# Designing a minibinder against ribonuclease 3

The target is ribonuclease 3 from Candidatus Roizmanbacteria, possibly a single domain of it.

Target sequence: MKTKIEDLQKKIRHHFHNSELLLSALTHPSFLNENKLERDSYQRLEFLGDAVLEFLASDFLFKHFSQIREGRLTEIRAALVRTENLAKVALKLDLGSCLFISKGEELNLGRVNVNILADTLEALIAAIYLDSTLESAKLFFNHFIKPELEEIISQKLYVDAKTKLQEYLQAKYKTTPIYKLLSLNEKDNFDGFKIGVYLNSKLLASGLGKNKRLAEQQAAKNALGKINSL

Starting binder sequence: GLSPAERAALEEKRRTLRRILRTLREQLRKLNAKLPELYARANGPNGAEIRRWIVYGESAAAFIEQTIGENEARLAAARRRLQ

Predicted starting complex, target first:
């Protein structure tokens, strides 16, 4: 563990003056349930880190994309700081190997859990901020998080699936998709909604979600998948 | 063509992507090595909980595989620019 934490500091290009900030950022609450330590978990750091990350993302987008309307900037920012994207950054840094987690969480594969990885990354940027300066946190952002922005913009990852499907169908068939609630069958074994997406009266695909909006997004995503395979 | 500075930056990007891919592939290998142990226990004591862990583990494997694919594409693009 000590060697992995030293290697992490080299990877992130920040050597902590207060090592307890780093250790706290790497400590999942489950670890403290099993161990009596005066260390805080990453939860309070995550709270602060969410704000730091949101600010750094907003500041960068505002200054470098003045031609983009605020609604679109909001969508791009959301994609950049979304749990999935943060977890990918955490995976590339191998943060999971540095975590302090309980034996139970270890068995539950906590070191590769998307939510834990994303939370740890947010806690880490807060720890850098508190250990040094906002500029140091900005350097971390620029080096490890901002590079995902190019991919998000160029591949339109901020545009949701419903919007992509509508744009495609409008361009090709001059019509819009219709979403209808469907009955769940026993194989779905799902406590939520099933939505079908239709072109005119023809079912293109269906999707599942815990609410109507998420089910519609999944249906649209599935429909786009079928279209791209043609 | 590429200036000397552009080439150096692109070579560093290529090295970084190769290191990232090694890290991701090792994480995937370790996860895939754990899954058979869970499969073996899925119908024994705590089977319901273990089956939930299997679902999470398979999802995590798919997520890591997706991340590998994204970075393989980035590496291929960097290699093409260096040719």
């Amino acid at each position: 563990m000590k060697t992995k934490i030293e290697d992490l500091q080299k990877k992130i290009r920040h050597h902590f003056h207060n090592s307890e900030l780093l250790l706290s950022a790497l400590t999942h609450p489950s670890f403290l349930n099993e161990n009596k330590l005066e260390r805080d978990s990453y939860q309070r750091l995550e709270f602060l880190g969410d704000a730091v990350l949101e600010f750094l993302a907003s500041d960068f987008l505002f200054k470098h994309f003045s031609q983009i309307r605020e609604g679109r900037l909001t969508e791009i920012r959301a994609a950049l700081v979304r749990t999935e994207n943060l977890a990918k950054v955490a995976l590339k840094l191998d943060l999971g190997s540095c975590l302090f987690i309980s034996k139970g969480e270890e068995l539950n594969l906590g070191r590769v859990n998307v939510n834990i990885l994303a939370d740890t990354l947010e806690a880490l940027i807060a720890a850098i901020y508190l250990d040094s300066t906002l500029e140091s946190a900005k350097l971390f952002f620029n080096h490890f998080i901002k590079p995902e922005l190019e991919e998000i913009i160029s591949q339109k990852l901020y545009v949701d699936a419903k919007t992509k499907l509508q744009e495609y169908l409008q361009a090709k068939y001059k019509t819009t998709p219709i979403y209808k609630l469907l009955s769940l069958n026993e194989k779905d074994n799902f406590d939520g909604f099933k939505i079908g997406v239709y072109l005119n009266s023809k079912l293109l695909a269906s999707g599942l979600g815990k609410n109507k909006r998420l089910a519609e997004q999944q249906a649209a995503k599935n429909a786009l998948g079928k279209i791209n395979s043609l | 063509g590429l200036s000397p500075a552009e080439r150096a930056a692109l070579e560093e990007k290529r090295r970084t992507l190769r290191r990232i891919l090694r890290t991701l592939r090792e994480q995937l290998r370790k996860l895939n090595a754990k899954l058979p142990e869970l499969y073996a226990r899925a119908n024994g004591p705590n089977g319901a909980e273990i089956r939930r862990w299997i679902v999470y583990g398979e999802s995590a494997a798919a997520f890591i595989e997706q991340t590998i694919g994204e970075n393989e594409a980035r590496l291929a693009a960097a290699r093409r620019r260096l040719q």

Every structure and binding outcome here is a prediction from modeling, not a measurement.

## Around target Asp94 and Lys88

What does p.Thr23His do in the binder's first helix? The mutant ranks far worse than the parent sequence, meaning the best design so far, which is replaced only when a mutant outranks it. Thr23 rests against target Asp94, whereas the histidine mutant cannot be placed reliably on the target. A ring may be too bulky for this spot.

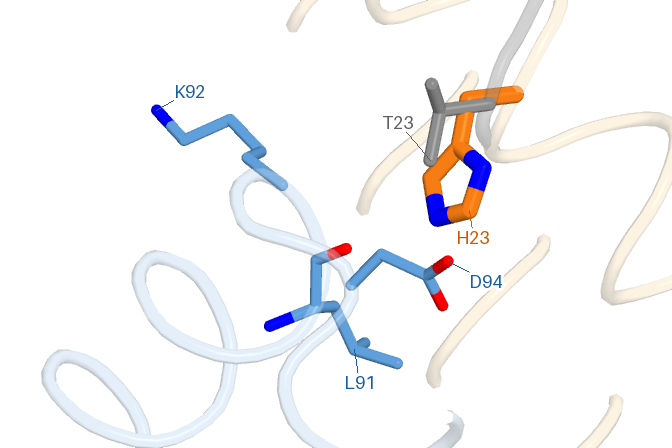
Binder p.Thr23His with target Leu91, Lys92 and Asp94, showing the old side chain in gray, the new one in orange and target residues in blue. Each close-up shows one of several predicted models, with close polar atoms joined by dashes; only those that persist from model to model count as bonds in the text.

How does p.Glu70Asn, in the binder's second helix, compare? Predicted affinity falls. Glu70 forms a salt bridge with target Lys88, while the shorter, neutral asparagine only grazes target Lys88 and Glu151. Binder Trp53 also loses its packing against target Leu107. The missing charge pair is the likeliest cause.

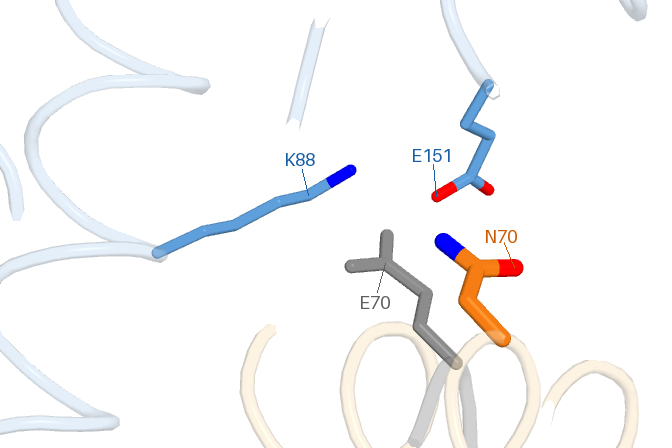
Binder p.Glu70Asn with target Lys88 and Glu151.

What happens with p.Thr23Lys? This mutation is predicted to be severely damaging. Lysine could in principle pair with target Asp94, but threonine's contact gives way to a complex with no dependable arrangement. Histidine and lysine are both larger than threonine, which suggests that compactness matters more here than complementary charge.

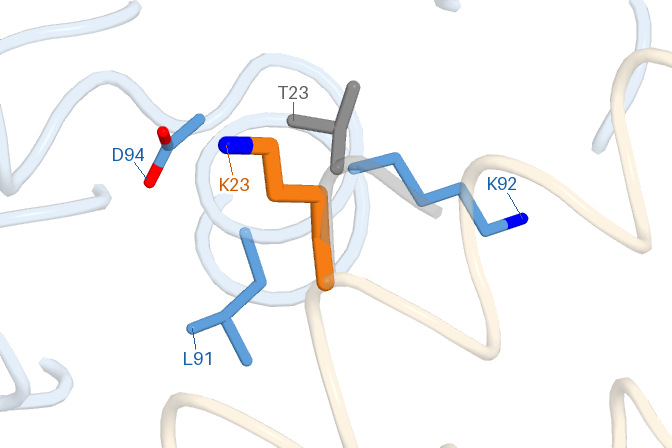
Binder p.Thr23Lys with target Leu91, Lys92 and Asp94.

Where does p.Gln66His, in the second helix, rank? It ranks lower than the parent sequence. Glutamine and histidine both just brush target Lys88, so the contacts do not explain the decline.

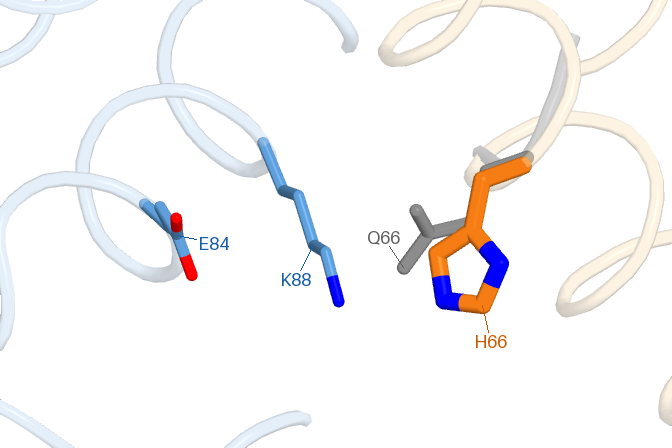
Binder p.Gln66His with target Glu84 and Lys88.

## Around target Leu91, Lys92 and Val112

What is the effect of p.Ala60Phe in the second helix? Predicted affinity falls sharply. The methyl group of Ala60 sits against target Val112, and with phenylalanine the binder's position becomes uncertain. Although both residues are hydrophobic, the helix probably lies too close to the target here to admit an aromatic ring.

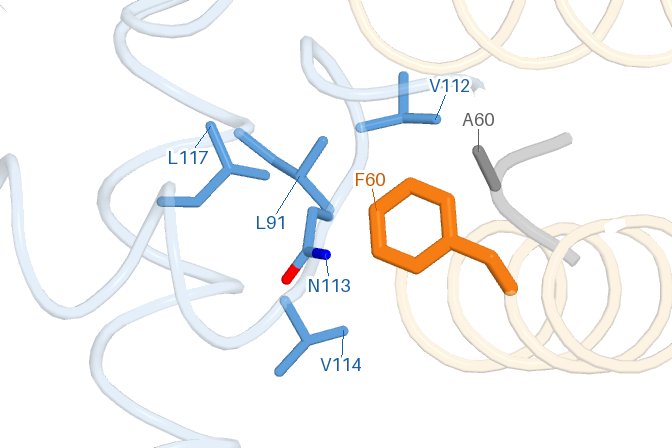
Binder p.Ala60Phe with target Leu91, Val112, Asn113, Val114 and Leu117.

How does p.Arg74Gln fare, farther along that helix? The mutant ranks worse. Arg74 makes a salt bridge with target Glu148 but also lies near the like charge of target Lys92. Glutamine gives up both interactions and makes only glancing contact with target Glu151. A new salt bridge appears between binder Lys13 and target Glu150, yet neither this nor the relief from repulsion seems to repay the loss.

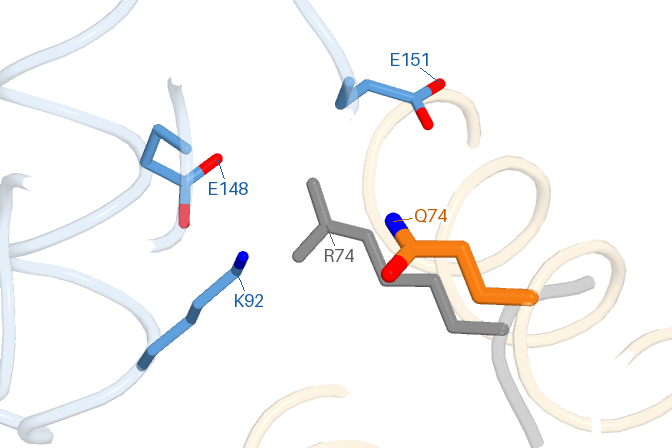
Binder p.Arg74Gln with target Lys92, Glu148 and Glu151.

What follows from p.Gln27Ser in the first helix? It is predicted to be tolerated, ranking about level with the parent sequence, and is not carried forward. Gln27 lies against target Leu91 and hydrogen-bonds to its backbone, while serine merely skims target Asp94. That hydrogen bond appears dispensable, at least when the replacement is small and polar.

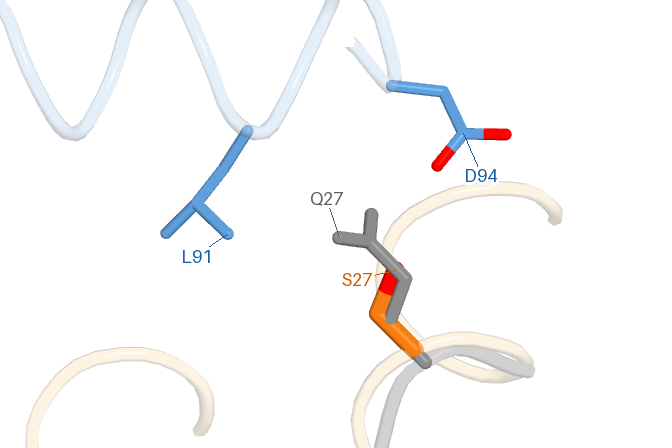
Binder p.Gln27Ser with target Leu91 and Asp94.

How does the binder respond to p.Ile20Ala in the first helix? Predicted affinity falls. Both side chains touch target Lys92, and the mutant adds a hydrogen bond from binder Gln27 to target Asp94. Lysine has a long hydrocarbon stem below its charged tip, and isoleucine probably covers it better than alanine can.

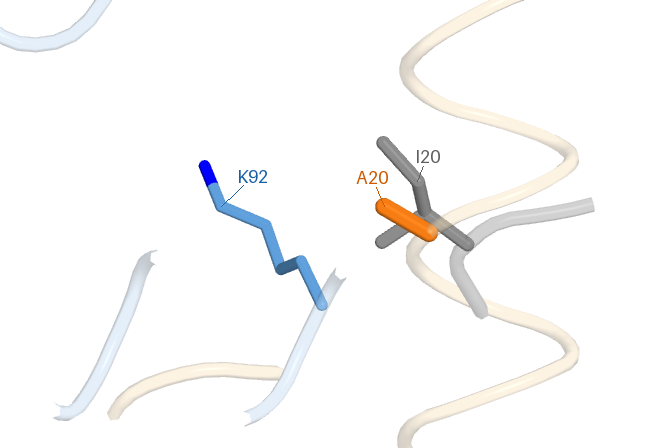
Binder p.Ile20Ala with target Lys92.

What does p.Leu24Met do, one helical turn along? It ranks much lower. Leu24 nestles against target Leu91, but the methionine mutant has no reliable docking position. The two residues are similar in size and hydrophobicity, so this contact may depend on leucine's branched shape.

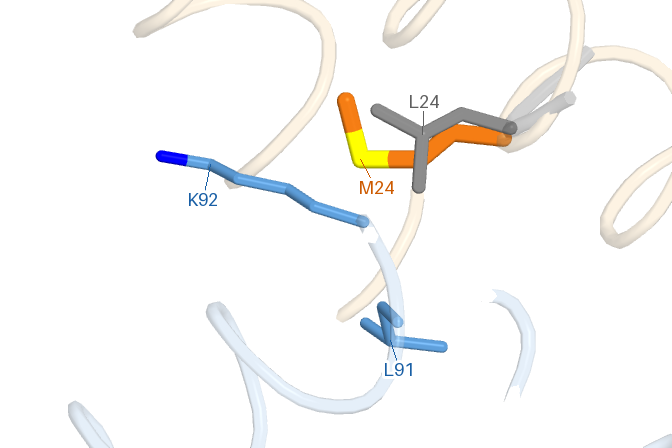
Binder p.Leu24Met with target Leu91 and Lys92.

What is predicted for p.Phe63Gln in the second helix? The mutation is predicted to be highly damaging. Phe63 lies among target Glu84, Ala87, Lys88, Leu91 and Val114, and with glutamine the model finds no convincing complex. Nonpolar side chains and the stems of charged ones line this patch, which likely suits a broad hydrophobic ring far better than a polar amide.

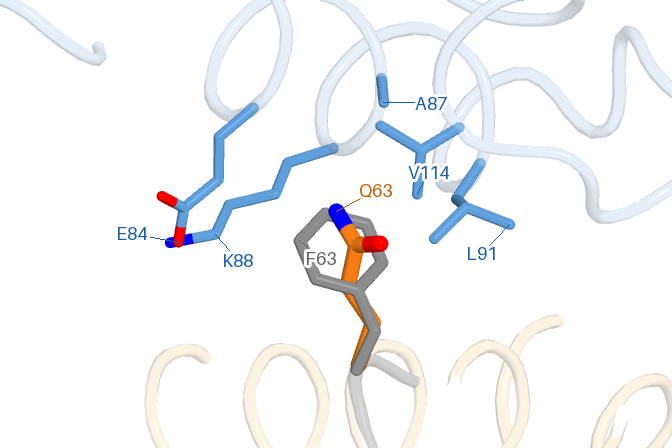
Binder p.Phe63Gln, overlaid on the parent's pose, with target Glu84, Ala87, Lys88, Leu91 and Val114.

How does p.Arg74His compare with the parent sequence? It ranks far worse. Arginine's salt bridge to target Glu148 disappears, and histidine scarcely reaches target Glu151. Binder Gln27 gains a hydrogen bond to target Asp94, while binder Glu70 comes near the like charge of target Glu151. Both replacements at position 74 lack arginine's reach and dependable positive charge, and the added repulsion may explain why histidine costs more than glutamine.

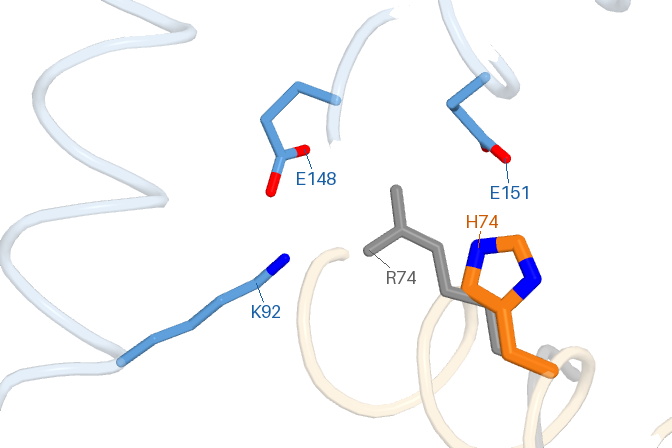
Binder p.Arg74His with target Lys92, Glu148 and Glu151.

What comes of p.Leu31Arg in the first helix? Predicted affinity falls steeply. Leu31 covers Leu109 and Val112 in a target loop, whereas the arginine mutant cannot be positioned with confidence. Pressing a long, charged side chain onto this nonpolar patch is probably costly.

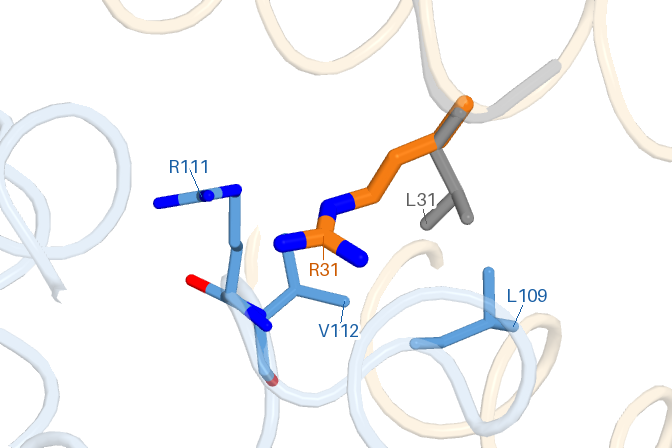
Binder p.Leu31Arg with target Leu109, Arg111 and Val112.

Where does p.Gln27Leu place? This mutant ranks far lower. Glutamine's packing and backbone hydrogen bond with target Leu91 are replaced by an ill-defined complex. Losing the bond cannot be the whole explanation, since serine loses it too. A branched, nonpolar side chain may fit poorly between the backbone of target Leu91 and the charge of target Asp94.

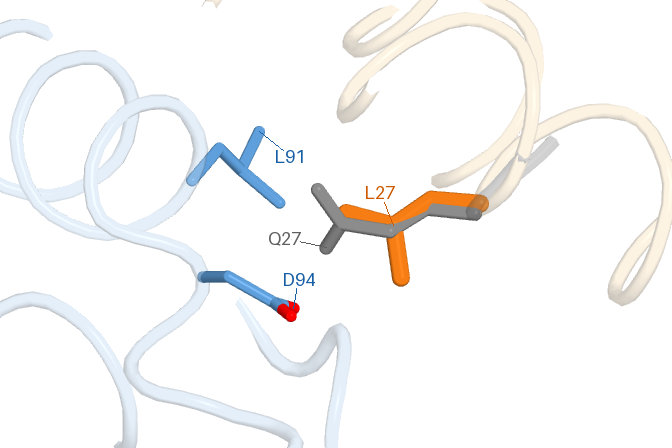
Binder p.Gln27Leu with target Leu91 and Asp94.

## The rim and the central patch

What is the effect of p.Glu37Asp in the first helix? The mutant ranks higher and becomes the parent sequence. The mutation shortens the side chain and keeps its negative charge. Neither residue makes a lasting contact with the target, so the contacts leave the gain unexplained.

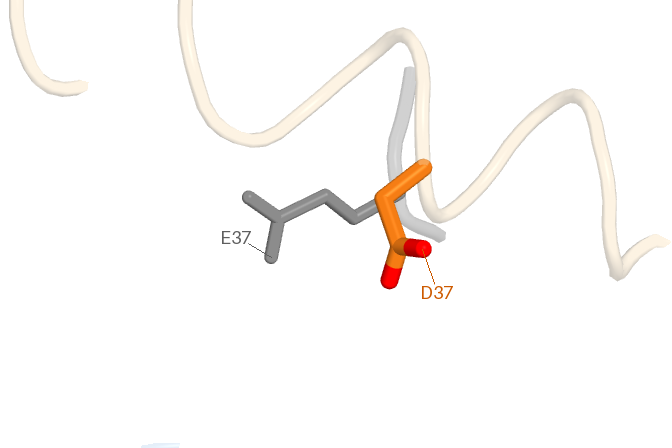
Binder p.Glu37Asp, with no target residue close enough to be drawn.

How does p.Asn71Ser, in the second helix, fare on this background? It is predicted to be advantageous and joins Asp37 in the parent sequence. Asparagine and serine each make only faint contact with target Lys92. The smaller residue may sit more easily at this edge, though the contacts show no clear cause.

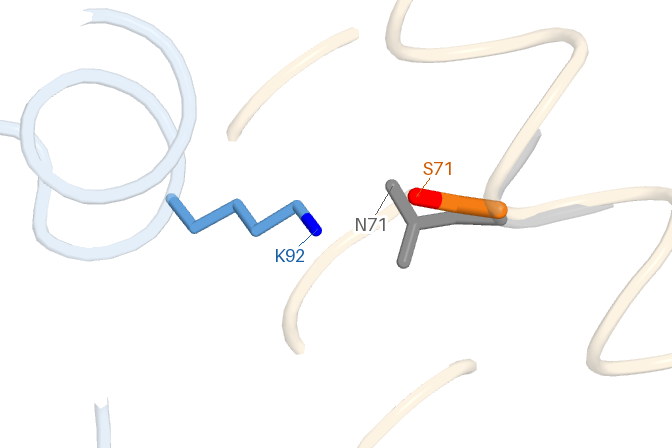
Binder p.Asn71Ser with target Lys92.

What happens with p.Ile64Met in the second helix? Predicted affinity falls substantially, and Ile64 stays. Isoleucine rests on target Leu91. Methionine keeps that contact and extends to target Val112, but binder Leu31 loses its own contact with that valine. The longer side chain may displace a well-fitted neighbor, so an extra contact need not mean better packing.

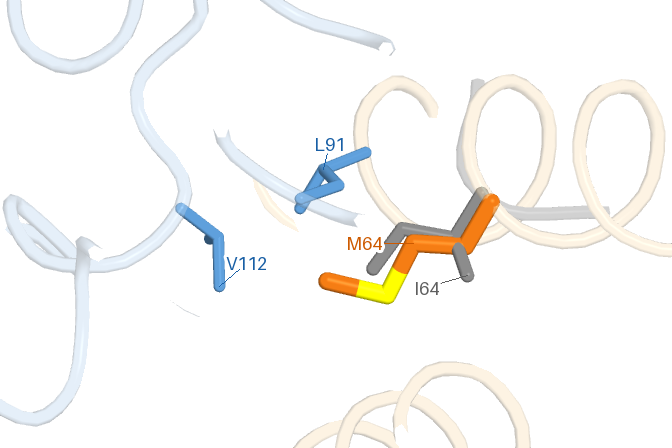
Binder p.Ile64Met with target Leu91 and Val112.

What does p.Trp53Arg do, earlier in the second helix? Predicted affinity rises, and Arg53 enters the parent sequence alongside Asp37 and Ser71. Trp53 lies against target Leu107 and Asn108 and hydrogen-bonds to the latter. Arginine keeps the Leu107 contact and the hydrogen bond but no longer packs against Asn108, and binder Arg74 loses a contact with target Glu151. The contacts alone do not account for the gain, although a flexible, charged side chain may suit this partly polar site better than a large ring.

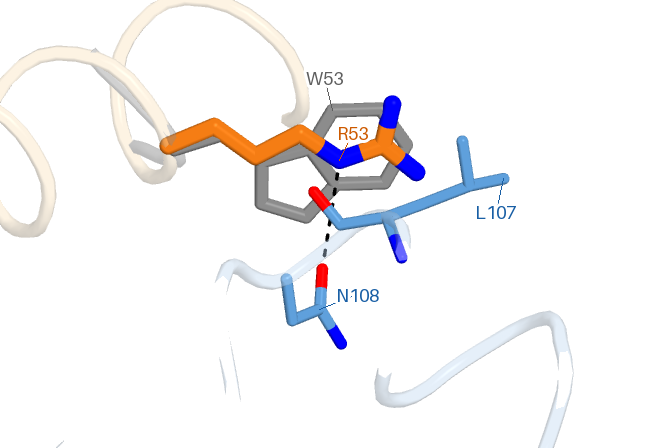
Binder p.Trp53Arg with target Leu107 and Asn108.

How does p.Phe63His compare? It ranks much worse and is not kept. Histidine retains phenylalanine's contacts with target Ala87, Lys88 and Val114, but trades packing on target Glu84 for a hydrogen bond to its backbone and loses target Leu91. Elsewhere, binder Glu70 gains a contact with target Glu151, and binder Leu24 loses one with target Lys92. Taken with the glutamine mutant, this suggests that the site needs hydrophobic bulk, for which a polar ring and a hydrogen bond are poor substitutes.

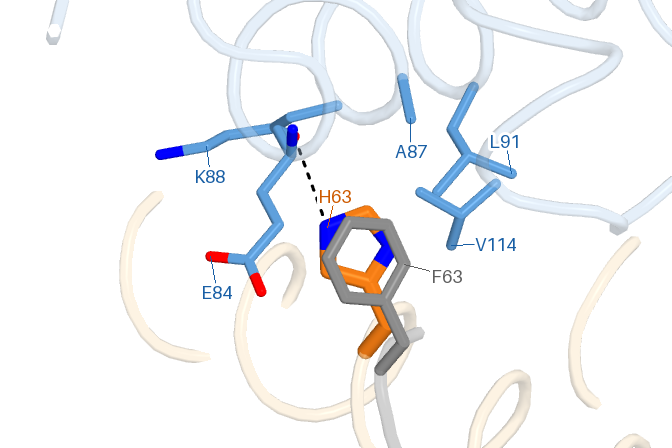
Binder p.Phe63His with target Glu84, Ala87, Lys88, Leu91 and Val114.

## The whole interface

The best design is p.Glu37Asp + p.Trp53Arg + p.Asn71Ser. It ranks far better than the starting binder, and its interface is predicted with confidence.

Final binder sequence: GLSPAERAALEEKRRTLRRILRTLREQLRKLNAKLPDLYARANGPNGAEIRRRIVYGESAAAFIEQTIGESEARLAAARRRLQ

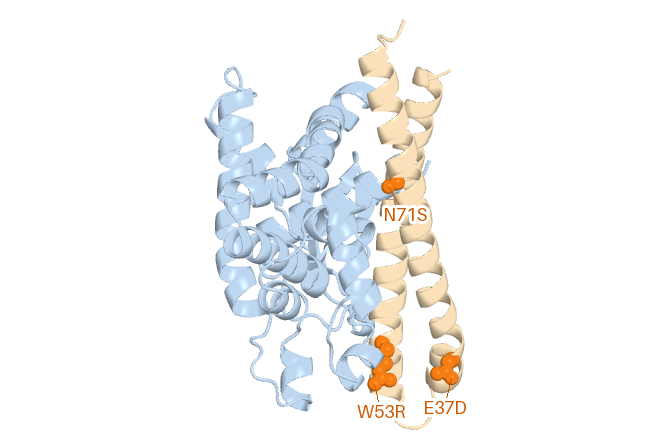
The final complex, with the target in pale blue, the binder in pale orange and side chains that differ from the start as orange spheres.

The predictions favor a closely fitted hydrophobic center. Binder Phe63 fills the patch around target Ala87, Lys88, Leu91 and Val114, while binder Leu24 and Ile64 meet target Leu91. Binder Leu31 covers target Leu109 and Val112, and binder Ile20 shields the stem of target Lys92. Binder positions 23 and 60 favor compact residues, threonine against target Asp94 and alanine against target Val112.

Around that center, the predictions favor binder Glu70 paired with target Lys88, binder Arg74 paired with target Glu148, and a polar glutamine or serine at binder position 27. The gains all come outside the center: binder Arg53 beside target Leu107 and Asn108, and the shorter Asp37 and Ser71, whose benefits have no clear explanation in the contacts.

The binder changes to avoid, according to these predictions, are polar or charged residues at 31 and 63, methionine at 24 and 64, and added bulk at 23 and 60. Alanine at 20, leucine at 27, histidine at 66 and removal of the salt bridges at 70 or 74 are also disfavored.